# Reshaping a nanobody against a Pseudomonas DUF6482 protein

Let's begin with an arginine. It sits on a helix of our target, a DUF6482 family protein from Pseudomonas aeruginosa, and offers a binder both a charged tip and a long, greasy stem.

Here is the target: MNMQDLAGRVQAGHIDALHLVSLEGGIYVLEAQMGGRAYPVEDDLGQPVSLRSVEHARQVLRGLDRVPVSLVS

And here is our starting nanobody: QVQLVESGGGLVQPGGSLRLSCAASGSLASIKRLGWYRQAPGKQRELVAHISSGGSTNYADSVKGRFTISRDNAKNTVYLQMNSLKPEDTAVYYCNEVRIDIFTGGPVRAKYYSSWGQGTQVTVSS

Predicted structure:
Amino acid sequence: MNMQDLAGRVQAGHIDALHLVSLEGGIYVLEAQMGGRAYPVEDDLGQPVSLRSVEHARQVLRGLDRVPVSLVS
Amino acid sequence: QVQLVESGGGLVQPGGSLRLSCAASGSLASIKRLGWYRQAPGKQRELVAHISSGGSTNYADSVKGRFTISRDNAKNTVYLQMNSLKPEDTAVYYCNEVRIDIFTGGPVRAKYYSSWGQGTQVTVSS
Repeated sequence: MNMQDLAGRVQAGHIDALHLVSLEGGIYVLEAQMGGRAYPVEDDLGQPVSLRSVEHARQVLRGLDRVPVSLVS
Repeated sequence: QVQLVESGGGLVQPGGSLRLSCAASGSLASIKRLGWYRQAPGKQRELVAHISSGGSTNYADSVKGRFTISRDNAKNTVYLQMNSLKPEDTAVYYCNEVRIDIFTGGPVRAKYYSSWGQGTQVTVSS
């Protein structure tokens, strides 16, 4: 799902949690938990949203924090 | 995937002590923070103590000074030493990973976790 779709699903109460998944090189990708499954969150080009830091993640995910947002792995 | 198994529960008198064990099937070092939760009948699970891989601890106010969480990396186990037990401590005790919410800075609430072990029963009764 993309960021706009994610925002709509968070507002609708479909998202259980957002996970920051650590990758090599100090980068995080974003996953949405919905219905017991993980869905990658993508940009407008269909590529995974990548986050440089926890602070960058707070800036990007501001307004989506009605669901828990945490680091995993 | 690391699995966590709780043990050490039992029946004790008020003022008594118990030590719970949370044994990991894989390396405990892969879990950044592990916590003990409890669920009394008719209540939601609550986090009572947690410990980081670096040894930093945190306690709920209701158990401070009575409970001590510790980890033994050589035995791949986290312990909860429970002293001065009260009837209000009666519950099923569970261990699980503790995730920190990046916005609140606090633990993700228990209701958002999808996976739990069987737990271990602690009953404090005269």

Numbering runs sequentially along each chain, without an antibody scheme. Every structure and binding effect here is a computer prediction, and none is measured.

That arginine is the target's Arg58. The nanobody's CDR3 loop lays Ile102 and Phe103 against it and against Val69, on a nearby target strand. Mutations are always in the nanobody, and each mutant is compared with the template, our best design so far.

## Lys32→Asp and Arg109→Asp

Lys32, in CDR1, grazes the target's Ser73, while Arg109, in CDR3, has no lasting partner. The predicted effect is positive, and this becomes the template. Neither aspartate adds a contact, so any explanation, perhaps the shift in charge, is a guess.

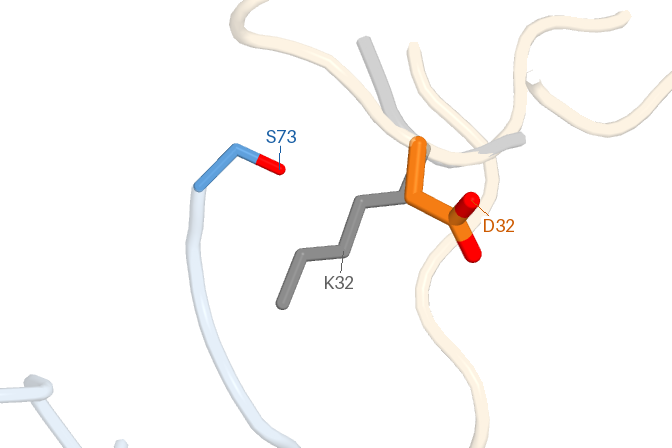
Lys32→Asp near Ser73, with the old side chain gray, the new one orange and target residues blue. Throughout, dashed lines are the polar contacts of just the one model drawn; only those that persist from model to model count as bonds in the text.

## Arg99→Lys and Phe103→Trp

In CDR3, Arg99 now rests on the target's Val72, and Phe103 on its Arg58, Leu61, Asp65 and Val69. Here the predicted effect is negative. Tryptophan keeps those partners and hydrogen-bonds to the target's Val67 backbone, while lysine shifts to its Ser70. Losing arginine's broad tip may outweigh the new bond.

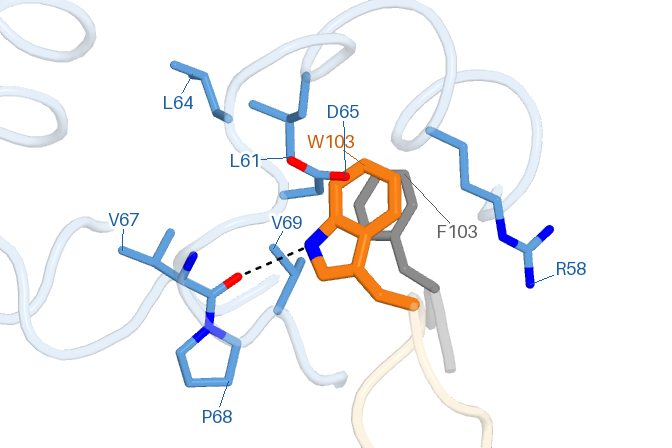
Phe103→Trp among the target's Arg58, Leu61, Asp65, Val67 and Val69.

## Arg33→Asn and Gly106→Arg

Neither Arg33 in CDR1 nor Gly106 in CDR3 steadily touches the target. The predicted effect is roughly neutral, so the template stays. Their replacements also lack partners, and hydrogen bonds appearing between the nanobody's Glu97 and the target's Ser73 bring no evident gain.

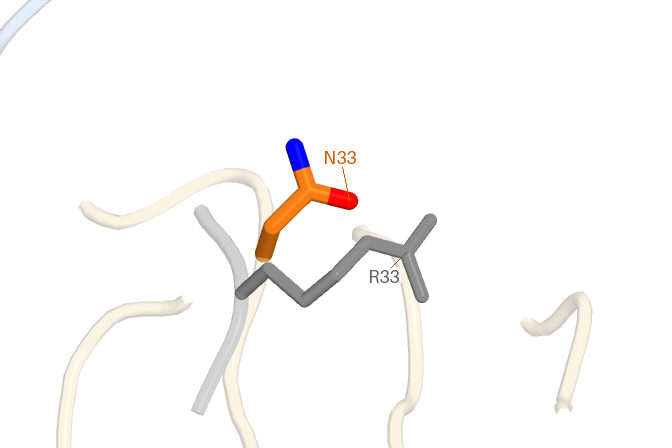
Arg33→Asn, with no target residue near enough to draw.

## Asp32→Gln and Phe103→Ile

Asp32 brushes the target's Ser73, and Phe103 covers the patch around its Arg58 and Leu61. We get a strongly negative predicted effect, with no reliable placement of the nanobody. A short, branched isoleucine probably cannot cover what a ring does.

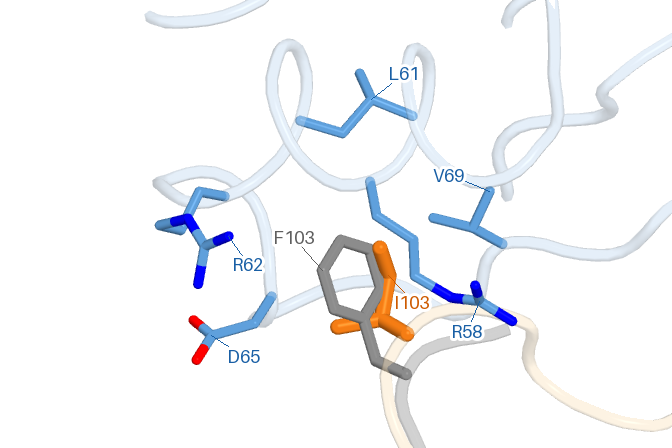
Phe103→Ile beside the target's Arg58, Leu61, Arg62, Asp65 and Val69.

## Arg99→Gln and Ile100→Pro

Arg99 leans on the target's Val72, and its neighbor Ile100 skims the strand from Val69 to Leu71. The predicted effect is heavily negative, leaving the binding mode uncertain. Proline restricts the backbone and may bend CDR3 away, though losing arginine could also matter.

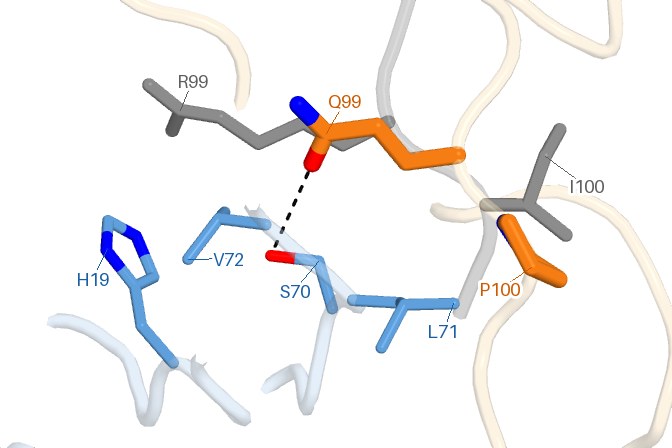
Arg99→Gln and Ile100→Pro near the target's His19, Ser70, Leu71 and Val72.

## Ile102→Met and Val108→Trp

Ile102 nestles among the target's Val54, Ala57, Arg58 and Val69, its backbone hydrogen-bonding to Arg58 and to Val69's backbone. Further along CDR3, Val108 lies on the target's Pro68. This pair has a sharply negative predicted effect, and no dependable complex emerges. Flexible methionine may fit poorly, or tryptophan may crowd the proline.

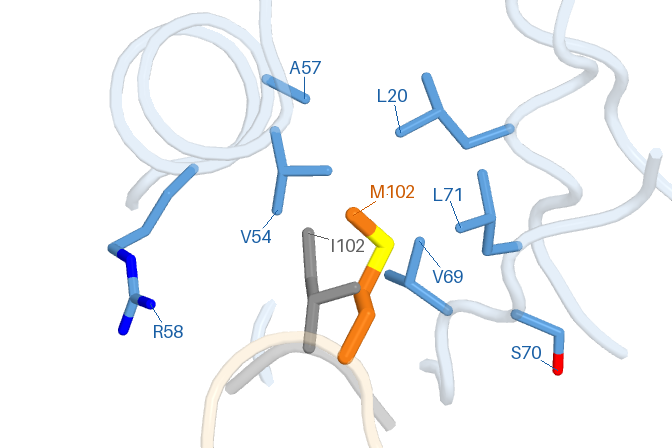
Ile102→Met among the target's Val54, Ala57, Arg58 and Val69.

## Ser30→Gln and Asp101→Ile

Both contacts are light: CDR1's Ser30 with the target's Ser73, and CDR3's Asp101 with its Pro68, Val69 and Ser70. The predicted effect is very negative, and the docking becomes doubtful. Asp101 reaches the target's Val69 backbone in the starting design, a hydrogen bond that isoleucine's side chain cannot make, which may matter.

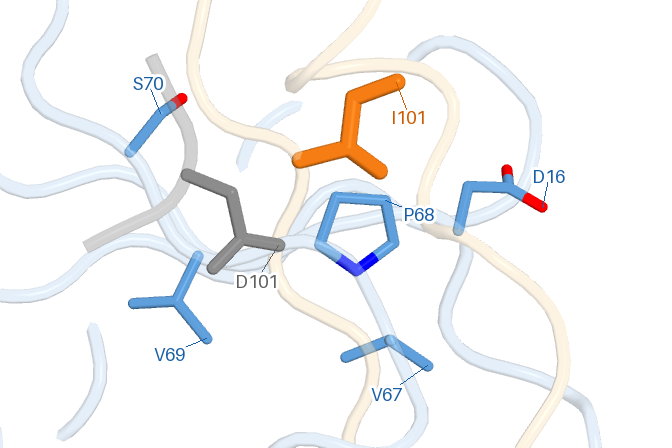
Asp101→Ile, overlaid on the template's pose, by the target's Pro68, Val69 and Ser70.

## Arg99→Asp and Ile102→Tyr

Arg99 meets the target's Val72, and Ile102 sits between its helix and strand. Predicted effect: strongly negative, without a trustworthy pose. Tyrosine may be too large for that space, and aspartate both shortens position 99 and reverses its charge.

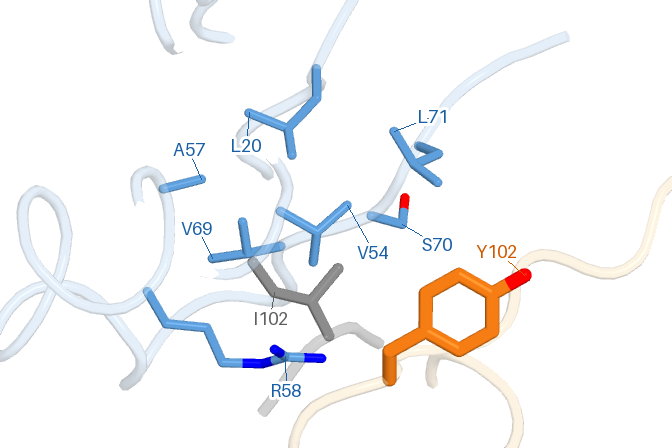
Ile102→Tyr, overlaid on the template's pose, near the target's Val54, Arg58 and Val69.

## Asp101→Glu and Tyr112→His

Asp101 skims the target's strand, while Tyr112, late in CDR3, lies against its Pro68. The predicted effect is about nil, and we keep the template. Glutamate packs against the target's Pro68 and Val69 and hydrogen-bonds to the latter's backbone, and histidine stays on Pro68. Both seem to preserve the chemistry needed.

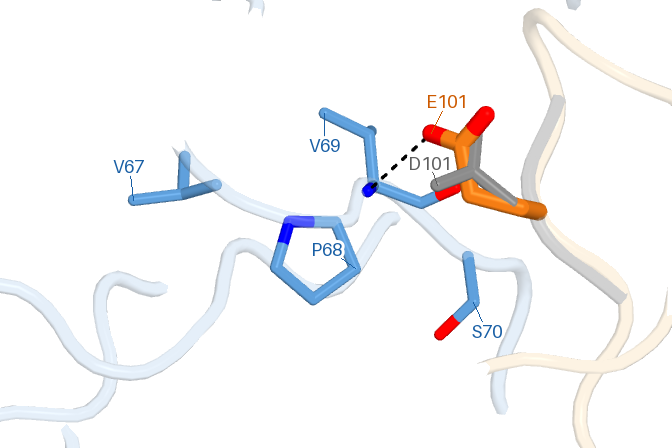
Asp101→Glu alongside the target's Val67, Pro68, Val69 and Ser70.

## Asp101→Asn and Tyr112→Leu

Take the same residues, Asp101 by the target's strand and Tyr112 on its Pro68. This time the predicted effect is positive, giving us a new template. Asparagine settles on Pro68, leucine meets the target's Asp16, and the nanobody's Glu97 hydrogen-bonds to Ser73. An uncharged amide may sit more comfortably beside backbone carbonyls, but either mutation could be responsible.

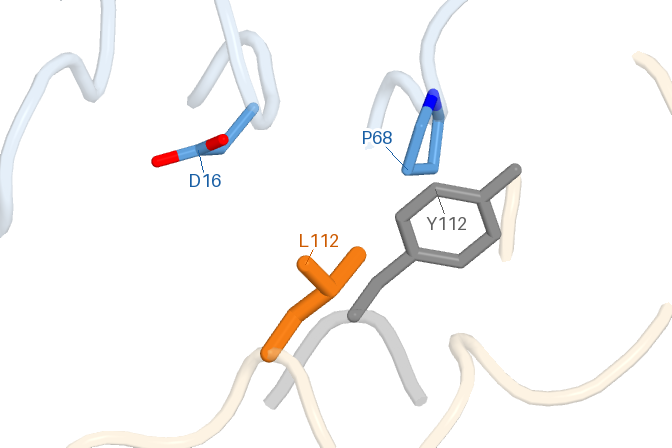
Tyr112→Leu near the target's Asp16 and Pro68.

## Phe103→Trp and Gly106→Arg

Phe103 spans the target's Arg58, Leu61, Arg62, Asp65 and Val69, and Gly106 has no steady partner. The pair has a positive predicted effect, and we carry both forward. Tryptophan gives up Arg62 but hydrogen-bonds to the target's Val67 backbone, presumably through its ring NH. Asn101 now bonds to the target's Val69 backbone, Val108 eases off Pro68, and Arg106 stays free. Since tryptophan fares worse alongside Lys99 on the earlier template, any benefit seems to depend on context.

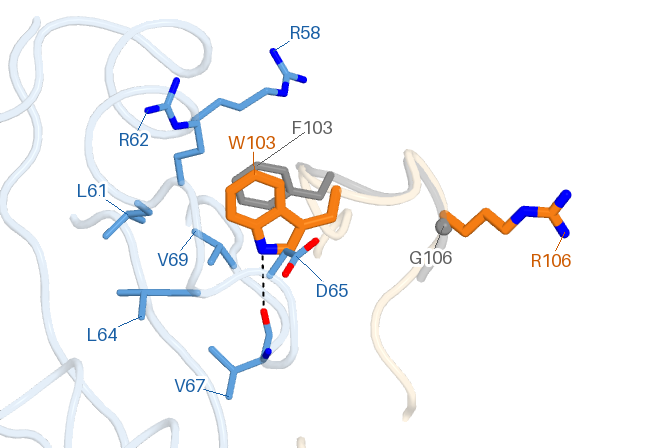
Phe103→Trp and Gly106→Arg, with the target's Arg58, Leu61, Val67 and Val69.

## Asn101→Leu and Ile102→Tyr

Asn101 and Ile102 both hydrogen-bond to the target's Val69 backbone, and Ile102 also packs against its helix. The predicted effect is deeply negative, with no convincing arrangement. Leucine cannot supply the side-chain bond, and tyrosine may crowd the site.

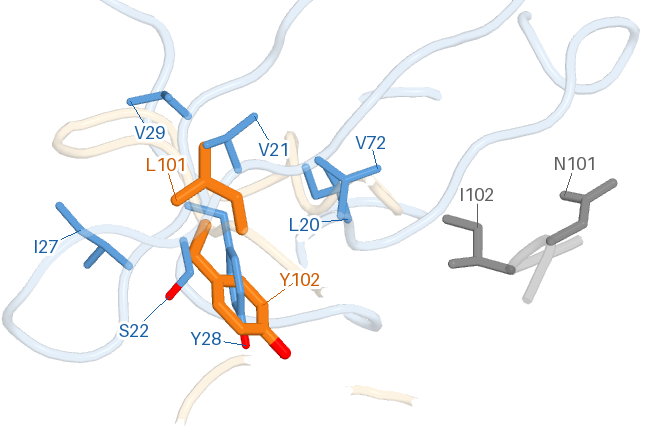
Asn101→Leu and Ile102→Tyr, overlaid on the template's pose, with the target's Leu20, Val21, Tyr28 and Val72.

## Ile31→His and Val108→Trp

CDR1's Ile31 just reaches the target's Ser73, and Val108 brushes its Pro68 and Ser70. A large negative effect is predicted, and the pose is unreliable. Such faint contacts explain little, though Trp108 recurs from an earlier setback, suggesting limited room.

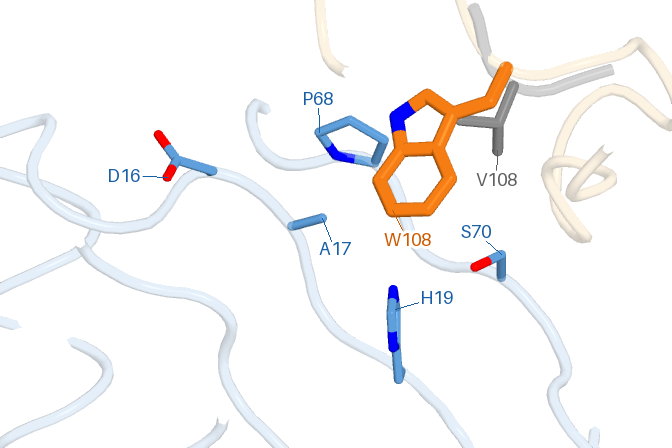
Val108→Trp near the target's Asp16, His19, Pro68 and Ser70.

## Trp103→Arg and Leu112→Glu

Trp103 covers the target's Arg58 and Leu61, while Leu112 now only grazes its Asp16 and Pro68. The predicted effect comes out strongly negative, with no clear docking. Each new charge may meet a like one on the target, arginine by Arg58 and glutamate by Asp16.

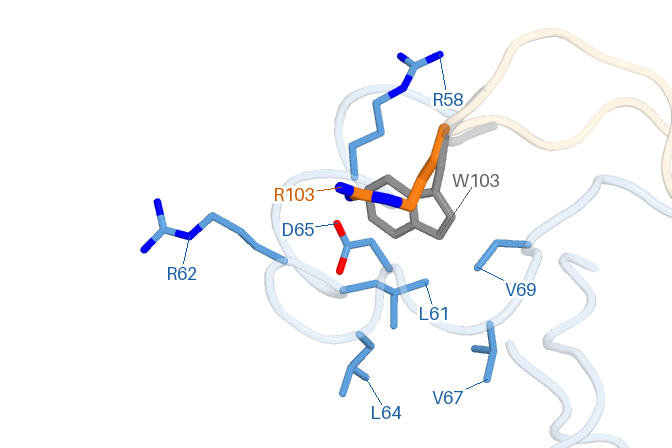
Trp103→Arg, overlaid on the template's pose, among the target's Arg58, Leu61, Arg62 and Asp65.

## Ile31→Asn and Ile102→Asp

Ile31 skims the target's Ser73, and Ile102 packs against its Val54, Arg58 and Val69. For this mutant the predicted effect is severely negative, and placement is uncertain. Burying a carboxylate between valines is probably costly, even with an arginine nearby.

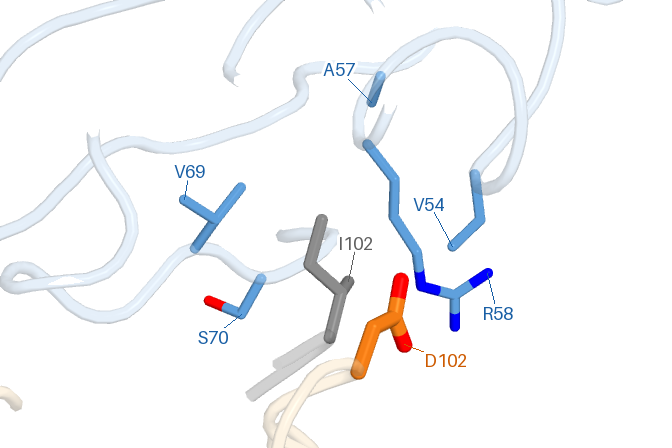
Ile102→Asp, overlaid on the template's pose, near the target's Val54, Arg58 and Val69.

## Asn101→Ile and Trp103→Met

The side chains of Asn101 and Trp103 hydrogen-bond to the target's backbone at Val69 and Val67, respectively. Replacing them has a very negative predicted effect and yields no credible complex. Losing both polar groups, along with the broad ring, is a plausible cause.

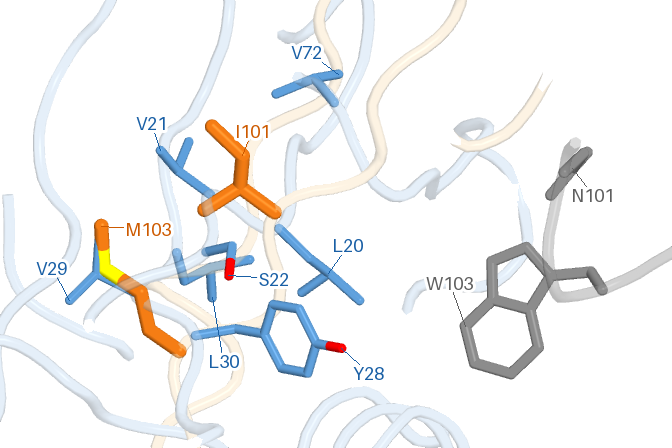
Asn101→Ile and Trp103→Met, overlaid on the template's pose, with the target's Leu20, Val21, Tyr28 and Val72.

## Ile102→Trp and Leu112→Phe

Ile102 lies between the target's Val54 and Val69, and Leu112 lightly meets its Asp16 and Pro68. The predicted effect is strongly negative, with the pose unresolved. Position 112 accepts rings in earlier designs, so I suspect tryptophan's bulk.

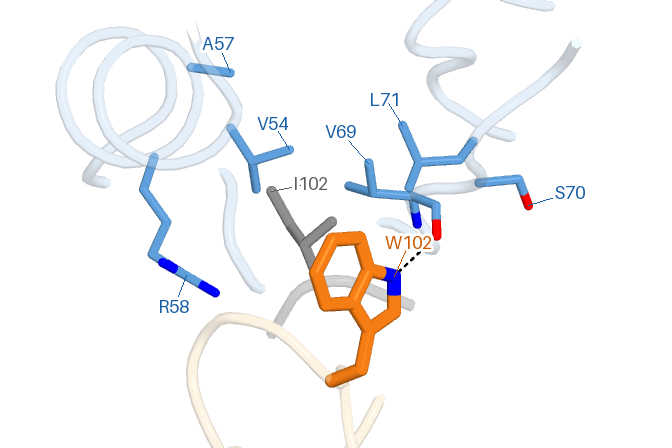
Ile102→Trp among the target's Val54, Ala57, Arg58 and Val69.

## What this target wants

Our best design carries Lys32→Asp, Asp101→Asn, Phe103→Trp, Gly106→Arg, Arg109→Asp and Tyr112→Leu. It is predicted to be far better than the start, with a moderately confident interface.

Its sequence is: QVQLVESGGGLVQPGGSLRLSCAASGSLASIDRLGWYRQAPGKQRELVAHISSGGSTNYADSVKGRFTISRDNAKNTVYLQMNSLKPEDTAVYYCNEVRINIWTGRPVDAKLYSSWGQGTQVTVSS

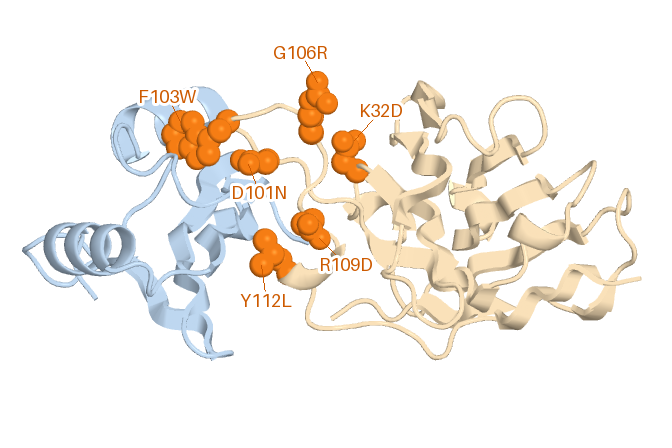
The final complex, with the target pale blue, the nanobody pale orange and changed side chains as orange spheres.

Mutations come in pairs, so these preferences are inferences. The predictions favor a polar side chain at nanobody position 101, able to reach the target's Val69 backbone. At 102 they favor isoleucine, compact and hydrophobic, against the target's Val54, Arg58 and Val69. At 103 they favor an aromatic ring over the target's Arg58 and Leu61, with tryptophan also reaching its Val67 backbone. Around that core, the nanobody's Arg99 rests on Val72, and its Glu97 and Ser30 hydrogen-bond to Ser73.

The predictions disfavor greasy side chains at 101, bulk or charge at 102, and losing the ring at 103. They also argue against replacing Arg99, putting proline at 100 or crowding position 108 with tryptophan.